Researcher: The target is a SirA family protein from Alphaproteobacteria: MAPDEEQFLDATSLKCPLPVLKAKKTLKMMQEGKTLRVISTDPGSVRDFTHFCETTGNKLIEAVEGDGIFTFRICKGVGV

The starting antibody Fv, numbered sequentially along each chain, is: VH: QVQLQQPGAELVKPGTSMKLSCKASGYDFTNINRHWVKQRPGQGLEWIGMIIFIVGKAKYNENFKSKATLTVDKSSSTAYMQFSSLTSEDSAVYYCVRLVGPLLHDPKYKWYWGQGTTLTVSS VL: DIVLTQSPASLAVSLGQRATISCRASESVEYGGYDRLHWYQQKPGQPPKLLIFRASILLSGIPVRFSGSGSRTDFTLTINPVEADDVATYYCHQAQIFLSTFGSGTKLEIK

Folding the sequences together gives this model.
């Protein structure tokens, strides 16, 4: 178990586009291949994170929901 | 696969406080919430509250706000429910539950109930 | 607070026939494009078992004779055909980040 190798962003108080904008800022400072976990309660974040990862080359490796709580795991892309 | 581990039974005296545990096995990305549910013998299901595991934020059924406190220990993947001052009305089975569904391309749904802790409050 | 009203409270159905269980919510259970209404089966001495996720999605391993329908406030669990193994109590359940409630349950028996 290595939880301190994964960065975490609590975006549960934020509405779109803020969750993605904060994730983008965090990923910019991260090493290639490291993962960011984001938690959100705004359903718009599903589309935003899907689009963000598709257009930036960061990999959306997991996305799940627990009754209105959305969790994303994003891997920092190579050369990004 | 994820399993939720709860003690099978607890016998306690009225007026005491008690902490029930719910441990998820292994590392689990989908470990984002824990619901707690009460069921008295022969009765229906009552939602007590939930906690967002990774951030430790809890929400409660109004009827249980003065009775129960929900916490988590992230390092052990364990959720806890603390009772204040137990009475015979608290005798019930208590379930912990994880409700998670995939958002992307995975048709599988992962819904896990613990086996429940049978709490008996008896003088 | 969303109240879930199940009807009937008990239901007796002949083997091979259709059972229909209703769940009505006092407010819409829709959030983020999904109706957050789930159906459970519970047999004595066991934890509840999830059958239907988000109104209509049948979980893997659950027989296709179970189905869910409805939207927003009105939901139905259908069992067709009813088999002896289906004797149980059925609950509807809504769960959102700030609210979760259960229906009062419907006991299904074979007549």
């Amino acid at each position: 178990m290595a939880p301190d190798e994964e960065q975490f962003l609590d975006a549960t108080s934020l509405k779109c586009p803020l969750p993605v904008l904060k994730a983008k800022k965090t990923l910019k400072m991260m090493q290639e291949g490291k993962t960011l976990r984001v938690i959100s309660t705004d359903p718009g974040s599903v589309r935003d994170f899907t689009h963000f990862c598709e257009t930036t080359g960061n990999k959306l490796i997991e996305a799940v929901e627990g009754d209105g709580i959305f969790t994303f795991r994003i891997c920092k892309g190579v050369g990004v | 696969q994820v399993q939720l581990q709860q003690p099978g039974a607890e016998l306690v005296k009225p007026g005491t406080s008690m902490k029930l545990s719910c441990k998820a096995s292994g590392y689990d990305f989908t470990n984002i919430n824990r619901h707690w549910v009460k069921q008295r013998p022969g009765q229906g299901l009552e939602w007590i509250g939930m906690i967002i595991f990774i951030v430790g934020k809890a929400k409660y059924n109004e009827n249980f706000k003065s009775k129960a406190t929900l916490t988590v220990d992230k390092s052990s993947s364990t959720a806890y429910m603390q009772f204040s001052s137990l009475t015979s009305e608290d005798s019930a089975v208590y379930y912990c539950v994880r409700l998670v569904g995939p958002l992307l391309h995975d048709p599988k749904y992962k819904w896990y109930w613990g086996q429940g802790t049978t709490l008996t409050v008896s003088s | 607070d969303i109240v879930l009203t199940q009807s009937p409270a008990s239901l007796a159905v002949s083997l091979g026939q259709r059972a229909t269980i209703s769940c009505r919510a006092s407010e819409s259970v829709e959030y983020g494009g999904y109706d957050r209404l789930h159906w459970y089966q519970q047999k004595p001495g066991q934890p509840p078992k999830l059958l239907i996720f988000r109104a209509s999605i049948l979980l893997s391993g659950i027989p296709v004779r179970f189905s869910g329908s409805g939207s927003r406030t009105d939901f139905t669990l259908t069992i067709n055909p009813v088999e002896a193994d289906d004797v149980a109590t059925y609950y509807c359940h809504q769960a959102q980040i700030f609210l979760s409630t259960f229906g009062s349950g419907t006991k299904l028996e074979i007549k």

All structures and binding effects here are computed, not measured.

What is the expected outcome of light-chain Y31->K? The tyrosine hydrogen-bonds to the backbone of target T41 and rests against target P43.

Modeller: Probably diminished binding, so the starting design remains the parent. The lysine cannot be placed reliably, but losing an aromatic ring against proline is a plausible cost.

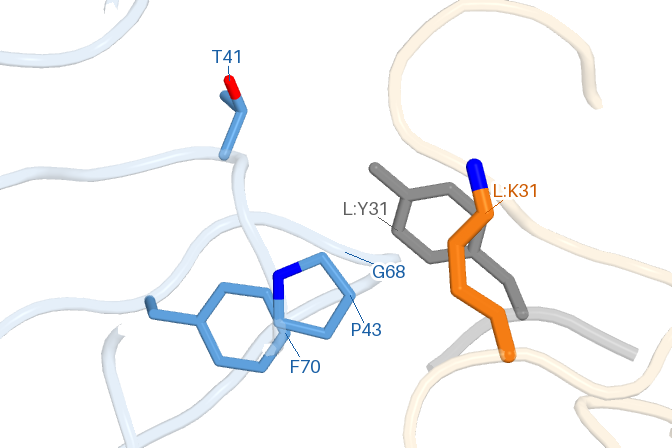
Light-chain Y31->K near target T41 and P43, with the old side chain gray, the new one orange and target residues blue. Each close-up shows one of several predicted models, with close polar atoms joined by dashes; a bond that most other predictions lack is treated as absent in the text.

Researcher: Heavy-chain L99 lies against target D67, and heavy-chain G101 pairs backbone to backbone with target E65. Is binding better after L99->N and G101->V, or not?

Modeller: Better, the prediction says, and this variant becomes the parent. N99 hydrogen-bonds to the side chain and backbone of target D67, while V101 keeps the backbone pairing. An amide probably suits aspartate better than leucine does, though either mutation could be responsible.

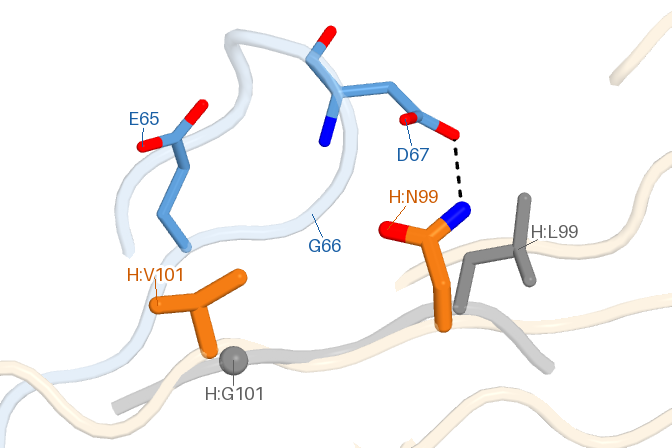
Heavy-chain L99->N and G101->V beside target E65, G66 and D67.

Researcher: Heavy-chain T30 only grazes target V64. What does T30->L do to affinity?

Modeller: It raises predicted affinity and is carried forward. Leucine also just grazes V64, so its own contacts don't explain the gain. Elsewhere, heavy-chain Y27 gains a hydrogen bond to target E62, while heavy-chain N99 loses its bond to the target D67 backbone.

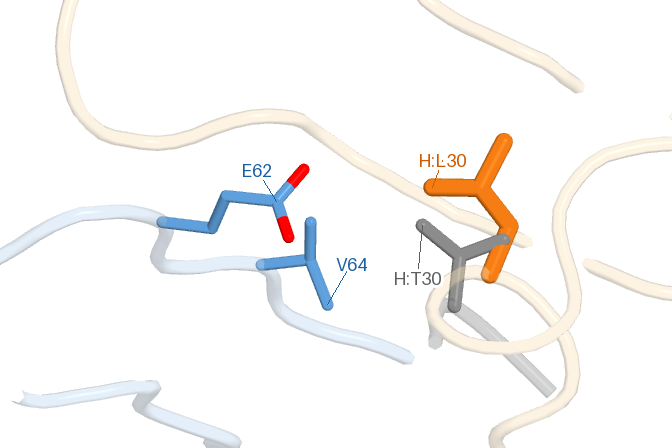
Heavy-chain T30->L near target E62 and V64.

Researcher: Heavy-chain K57 brushes target D10 and T12, and heavy-chain V101 pairs with the target E65 backbone. Are K57->R and V101->I together harmful or helpful?

Modeller: Neither; they are modelled as roughly neutral, and the parent stays. R57 forms a salt bridge with target D10 and a hydrogen bond with T12, while I101 retains the backbone bond. The cost of stripping water from charged groups may offset the new bonds.

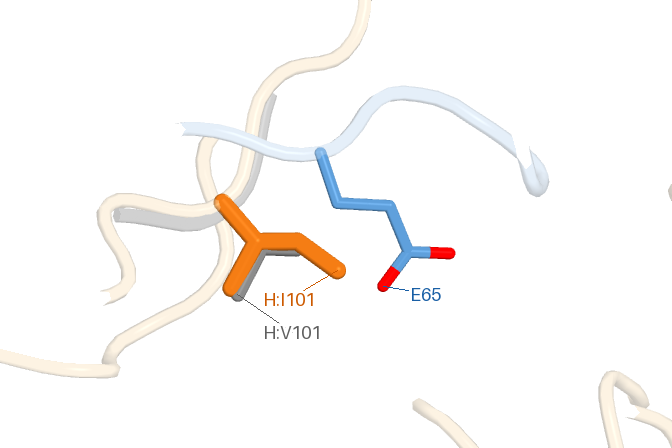
Heavy-chain V101->I beside target E65.

Researcher: Heavy-chain L30 skims target V64, and light-chain R54 forms a salt bridge with target E65. Is L30->R with R54->E a concern for binding, or not?

Modeller: It is: binding is predicted to worsen greatly, so neither is kept. R30 gains a salt bridge to target E62, but E54 puts a negative charge beside target E65, and heavy-chain Y27 loses its bonds to target E62 and R73. Turning attraction into repulsion is a likely cause, though it isn't isolated.

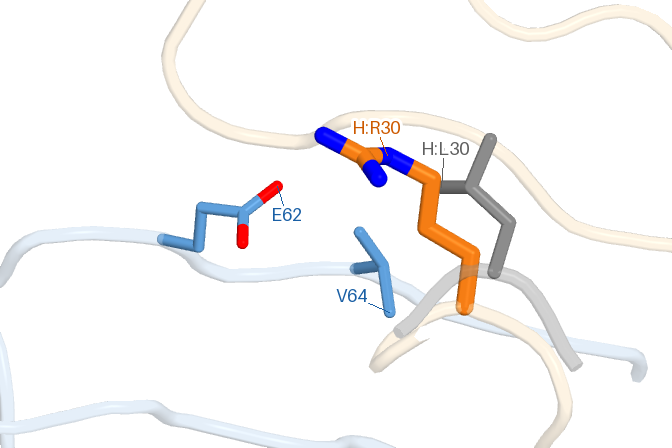
Heavy-chain L30->R near target E62 and V64.

Researcher: Take heavy-chain N33->P with light-chain Y31->F, I57->T and Q96->R. N33 hydrogen-bonds to the target G66 backbone, Y31 bonds to target T41 and touches P43 and G68, and I57 and Q96 have no stable contact. What happens to binding?

Modeller: Predicted binding decreases sharply, and the parent stands. P33 touches target G66 and I69, F31 touches target P43, and T57 and R96 remain unengaged. Proline and phenylalanine cannot make the old side-chain hydrogen bonds, which may contribute, but this variant cannot apportion the loss.

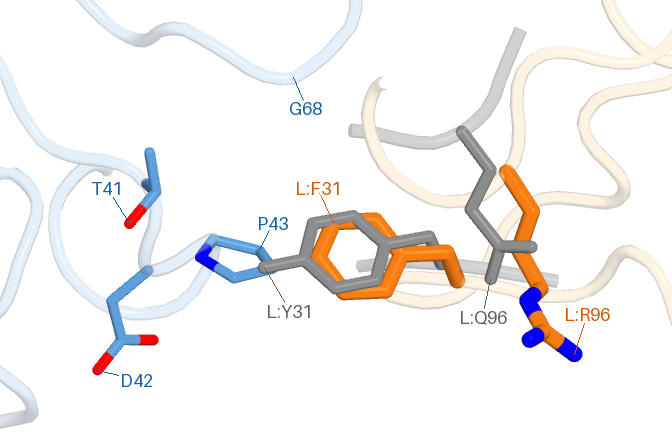
Light-chain Y31->F and Q96->R with target T41, P43 and G68.

Researcher: Heavy-chain I54 contacts target F8 and R37. Heavy-chain L103 lies along target A63, V64 and E65, pairing with the A63 backbone. What should I expect from I54->L and L103->R?

Modeller: Probably weaker binding, so both are dropped. L54 keeps the same partners, whereas R103 keeps only the backbone bond. That suggests this stretch of target strand prefers a nonpolar side chain, although L54's different shape could matter too.

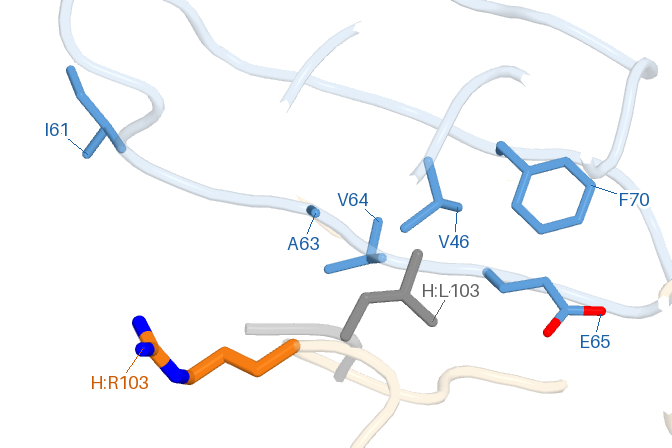
Heavy-chain L103->R with target V46, A63, V64 and E65.

Researcher: Light-chain A95 sits against target D67. Is binding better after A95->S, or not?

Modeller: Not better; it is computed to be about the same, and alanine stays. Serine adds a hydrogen bond to target D67, perhaps merely replacing one with water.

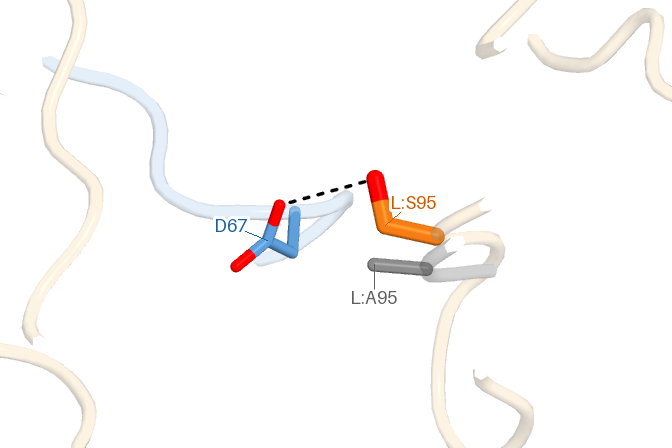
Light-chain A95->S beside target D67.

Researcher: Heavy-chain W111 has marginal contact with target D67, as does light-chain F98 with target I69. What do W111->S and F98->Q do to affinity?

Modeller: They raise modelled affinity, giving a new parent. S111 makes no lasting contact, while Q98 settles against target T41, G68 and I69 and hydrogen-bonds to the G68 backbone. Heavy-chain H35 and M50 also reach target D67 and I69, respectively. Removing bulky rings may let this target loop fit more closely, but the credit belongs to the pair.

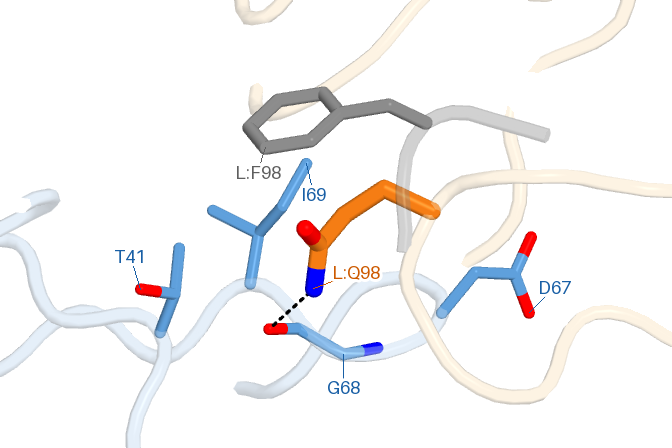
Light-chain F98->Q with target T41, G68 and I69.

Researcher: Heavy-chain V100 rests on target V64. Is V100->L harmful or helpful to the complex?

Modeller: Very harmful in the prediction, so valine stays. The binder shifts, leaving leucine off target V64 and only brushing D67. Heavy-chain K108 and Y109 now engage target E62, while heavy-chain Y27 loses its bonds to target E62 and R73. The site seems to lack room for a longer side chain.

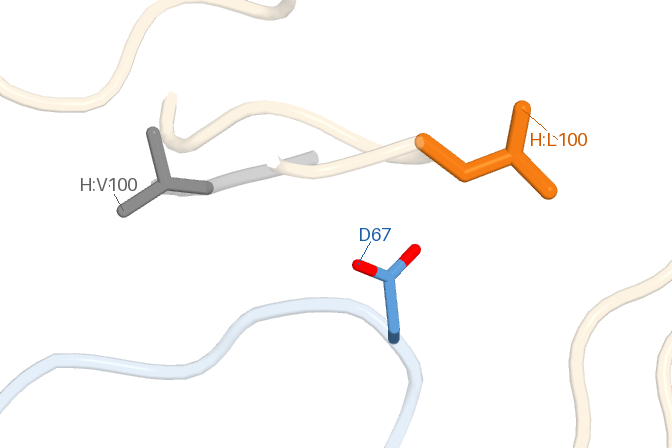
Heavy-chain V100->L near target D67, with the old binder overlaid on the new pose.

Researcher: Heavy-chain I32 touches target V64, E65 and G66, and heavy-chain I54 touches target F8, R37 and I39. Light-chain Y31 bonds to target T41 and contacts P43, G68 and F70, while light-chain I97 has no consistent partner. Are I32->V, I54->Q, Y31->F and I97->G together a concern, or not?

Modeller: No, they are expected to enhance binding, and all pass into the parent. V32 meets target G66 and I69. Q54 stays against target F8 and I39 and hydrogen-bonds to R37. F31 keeps the ring contacts without the hydrogen bond, and G97 grazes target D67 and G68. Glutamine plausibly suits a patch mixing nonpolar and charged groups, but no single mutation can claim the gain.

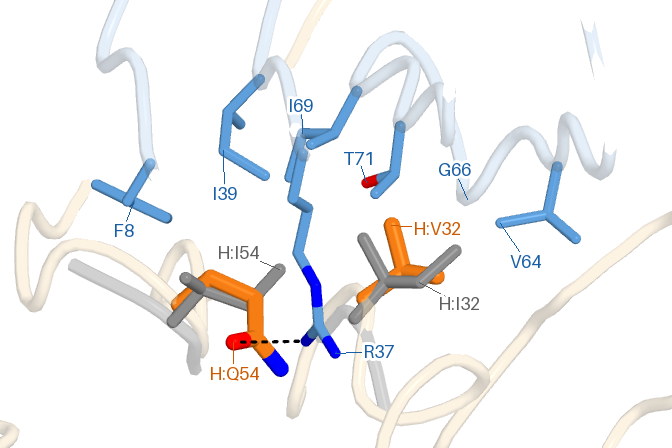
Heavy-chain I32->V and I54->Q with target F8, R37, I39, G66 and I69.

Researcher: Next to heavy-chain Q54, with those contacts, V55 covers target F8, D10 and I39. What happens to binding with heavy-chain Q54->I and V55->T?

Modeller: Computed binding decreases, and the parent is retained. I54 touches target F8 and R37 without the hydrogen bond, and T55 keeps target F8 and I39 but loses D10. Light-chain Q98 also loses its bond to target G68. This fits a useful role for Q54, though threonine's polarity may also cost something.

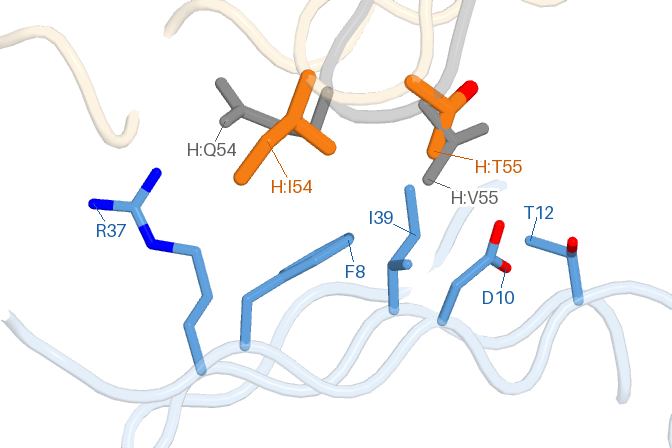
Heavy-chain Q54->I and V55->T with target F8, D10, R37 and I39.

Researcher: Heavy-chain V100 still sits on target V64. What is the expected outcome of V100->E?

Modeller: Probably diminished binding, so it is not kept. Glutamate only skims target V64, E65 and G66, and heavy-chain Y27 again loses its bonds to target E62 and R73. Together with leucine, this suggests the position needs a compact nonpolar side chain.

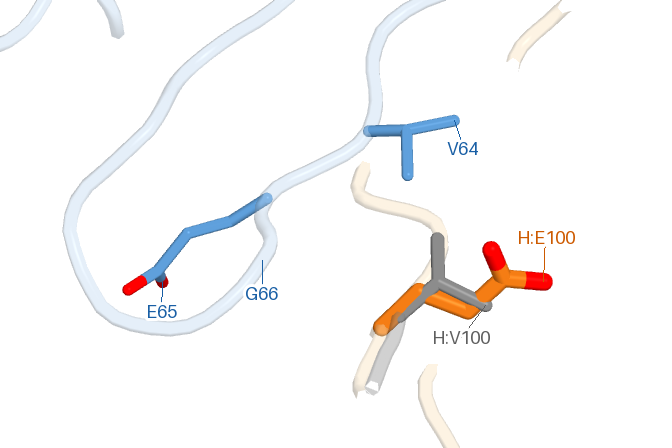
Heavy-chain V100->E near target V64, E65 and G66.

Researcher: Heavy-chain L104 contacts target L60, E62 and A63, and light-chain G97 lightly touches target D67 and G68. Is binding better after L104->R and G97->A, or not?

Modeller: Not better; predicted binding is essentially unchanged, and so the parent stays. R104 lies against target L60 and A63 and hydrogen-bonds to the L60 backbone, while A97 has no stable contact. Arginine's long carbon chain may stand in for leucine here.

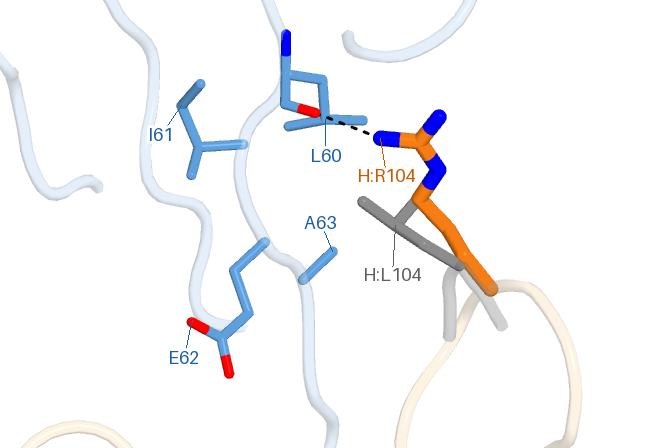
Heavy-chain L104->R with target L60, E62 and A63.

Researcher: Heavy-chain N33 touches target G66 and hydrogen-bonds to its backbone. What does N33->P alone do to affinity?

Modeller: It lowers predicted affinity, so asparagine stays. Proline contacts target G66 and I69 but gives up the hydrogen bond, and nearby heavy-chain Y27 and F29 lose some contacts. The missing bond and proline's constraint on the loop probably both matter.

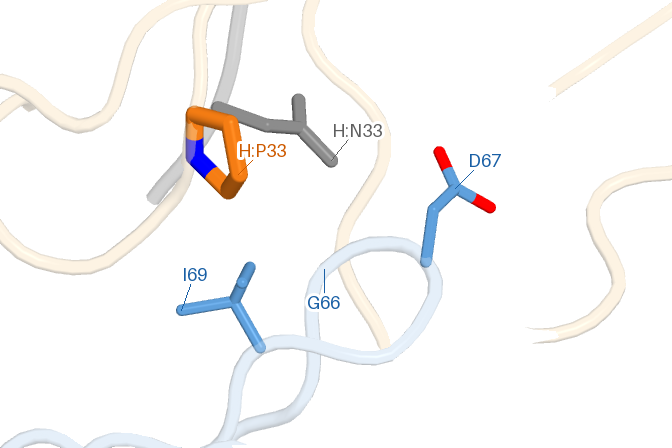
Heavy-chain N33->P beside target G66, D67 and I69.

Researcher: Consider heavy-chain N33->R, V101->I and Y109->W with light-chain A95->L. N33 bonds to target G66, V101 to target E65 and Y109 to target D67, which A95 also touches. Is the combination harmful or helpful?

Modeller: Harmful, as modelled, and none is carried forward. R33 bonds to the target D67 backbone instead and touches I69, while W109 loses the hydrogen bond to target D67. I101 and L95 keep their partners. Losing the original N33 and Y109 bonds is a plausible cause, but the effects cannot be separated.

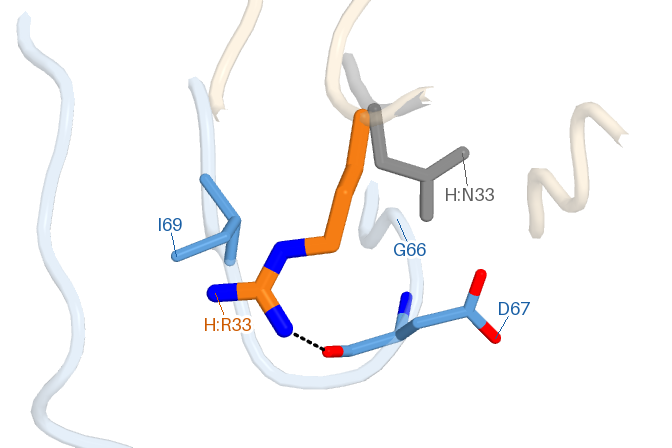
Heavy-chain N33->R beside target G66, D67 and I69.

Researcher: With heavy-chain N33 bonded to target G66 and light-chain A95 against target D67, is N33->Y with A95->L a concern, or not?

Modeller: Yes, binding is predicted to be far weaker, and the parent stands. Y33 touches target G66 without the hydrogen bond, and L95 still meets target D67. Heavy-chain H35 loses its hold on D67, and heavy-chain V32 leaves G66. The larger side chains may crowd this target loop, with neither separately to blame.

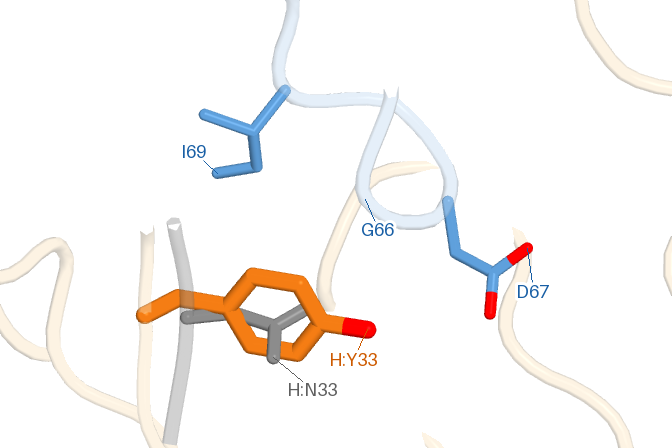
Heavy-chain N33->Y beside target G66, D67 and I69.

Researcher: Which design comes out best overall?

Modeller: The current parent, carrying heavy-chain T30->L, I32->V, I54->Q, L99->N, G101->V and W111->S, and light-chain Y31->F, I97->G and F98->Q. It is predicted to bind far better than the start, with a confidently modelled interface.

Its sequence is: VH: QVQLQQPGAELVKPGTSMKLSCKASGYDFLNVNRHWVKQRPGQGLEWIGMIIFQVGKAKYNENFKSKATLTVDKSSSTAYMQFSSLTSEDSAVYYCVRNVVPLLHDPKYKSYWGQGTTLTVSS VL: DIVLTQSPASLAVSLGQRATISCRASESVEFGGYDRLHWYQQKPGQPPKLLIFRASILLSGIPVRFSGSGSRTDFTLTINPVEADDVATYYCHQAQGQLSTFGSGTKLEIK

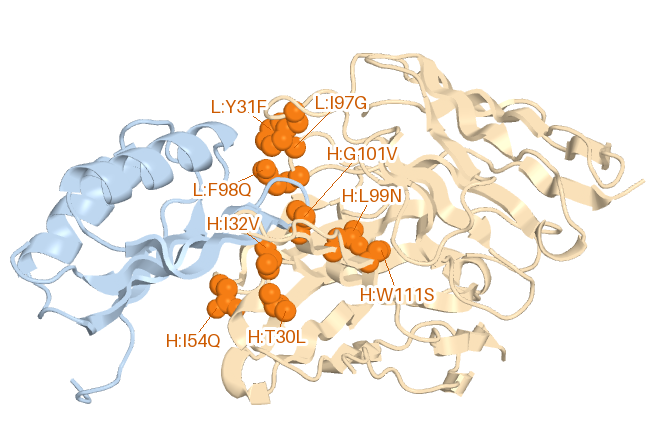
The whole final complex, with the target pale blue, the binder pale orange and side chains that differ from the start as orange spheres.

Researcher: What does this target want from a binder?

Modeller: Around the target loop from G66 to I69, the predictions favor well-placed hydrogen-bonding groups. Heavy-chain N33 and light-chain Q98 bond to the backbone of target G66 and G68, while heavy-chain H35, N99 and Y109 bond to target D67.

Along the adjoining strand they favor nonpolar packing: compact heavy-chain V100 on target V64, with heavy-chain V101 and L103 pairing to the backbone of target E65 and A63. Heavy-chain position 104 appears more tolerant. The aromatic heavy-chain Y27 and F29, never varied, cover the area around target E62 and R73.

They also favor positive charge at target E65, supplied by light-chain R36 and R54, and an aromatic ring at light-chain position 31 against target P43. Heavy-chain Q54 and V55 offer an amide and a nonpolar surface to target R37, F8 and I39.

The predictions argue against replacing heavy-chain N33, lengthening or charging heavy-chain V100, and putting lysine at light-chain position 31. Combined variants also caution against an acid facing target E65, arginine at heavy-chain position 103, and added bulk around target D67. An extra hydrogen bond or salt bridge does not by itself ensure better predicted binding.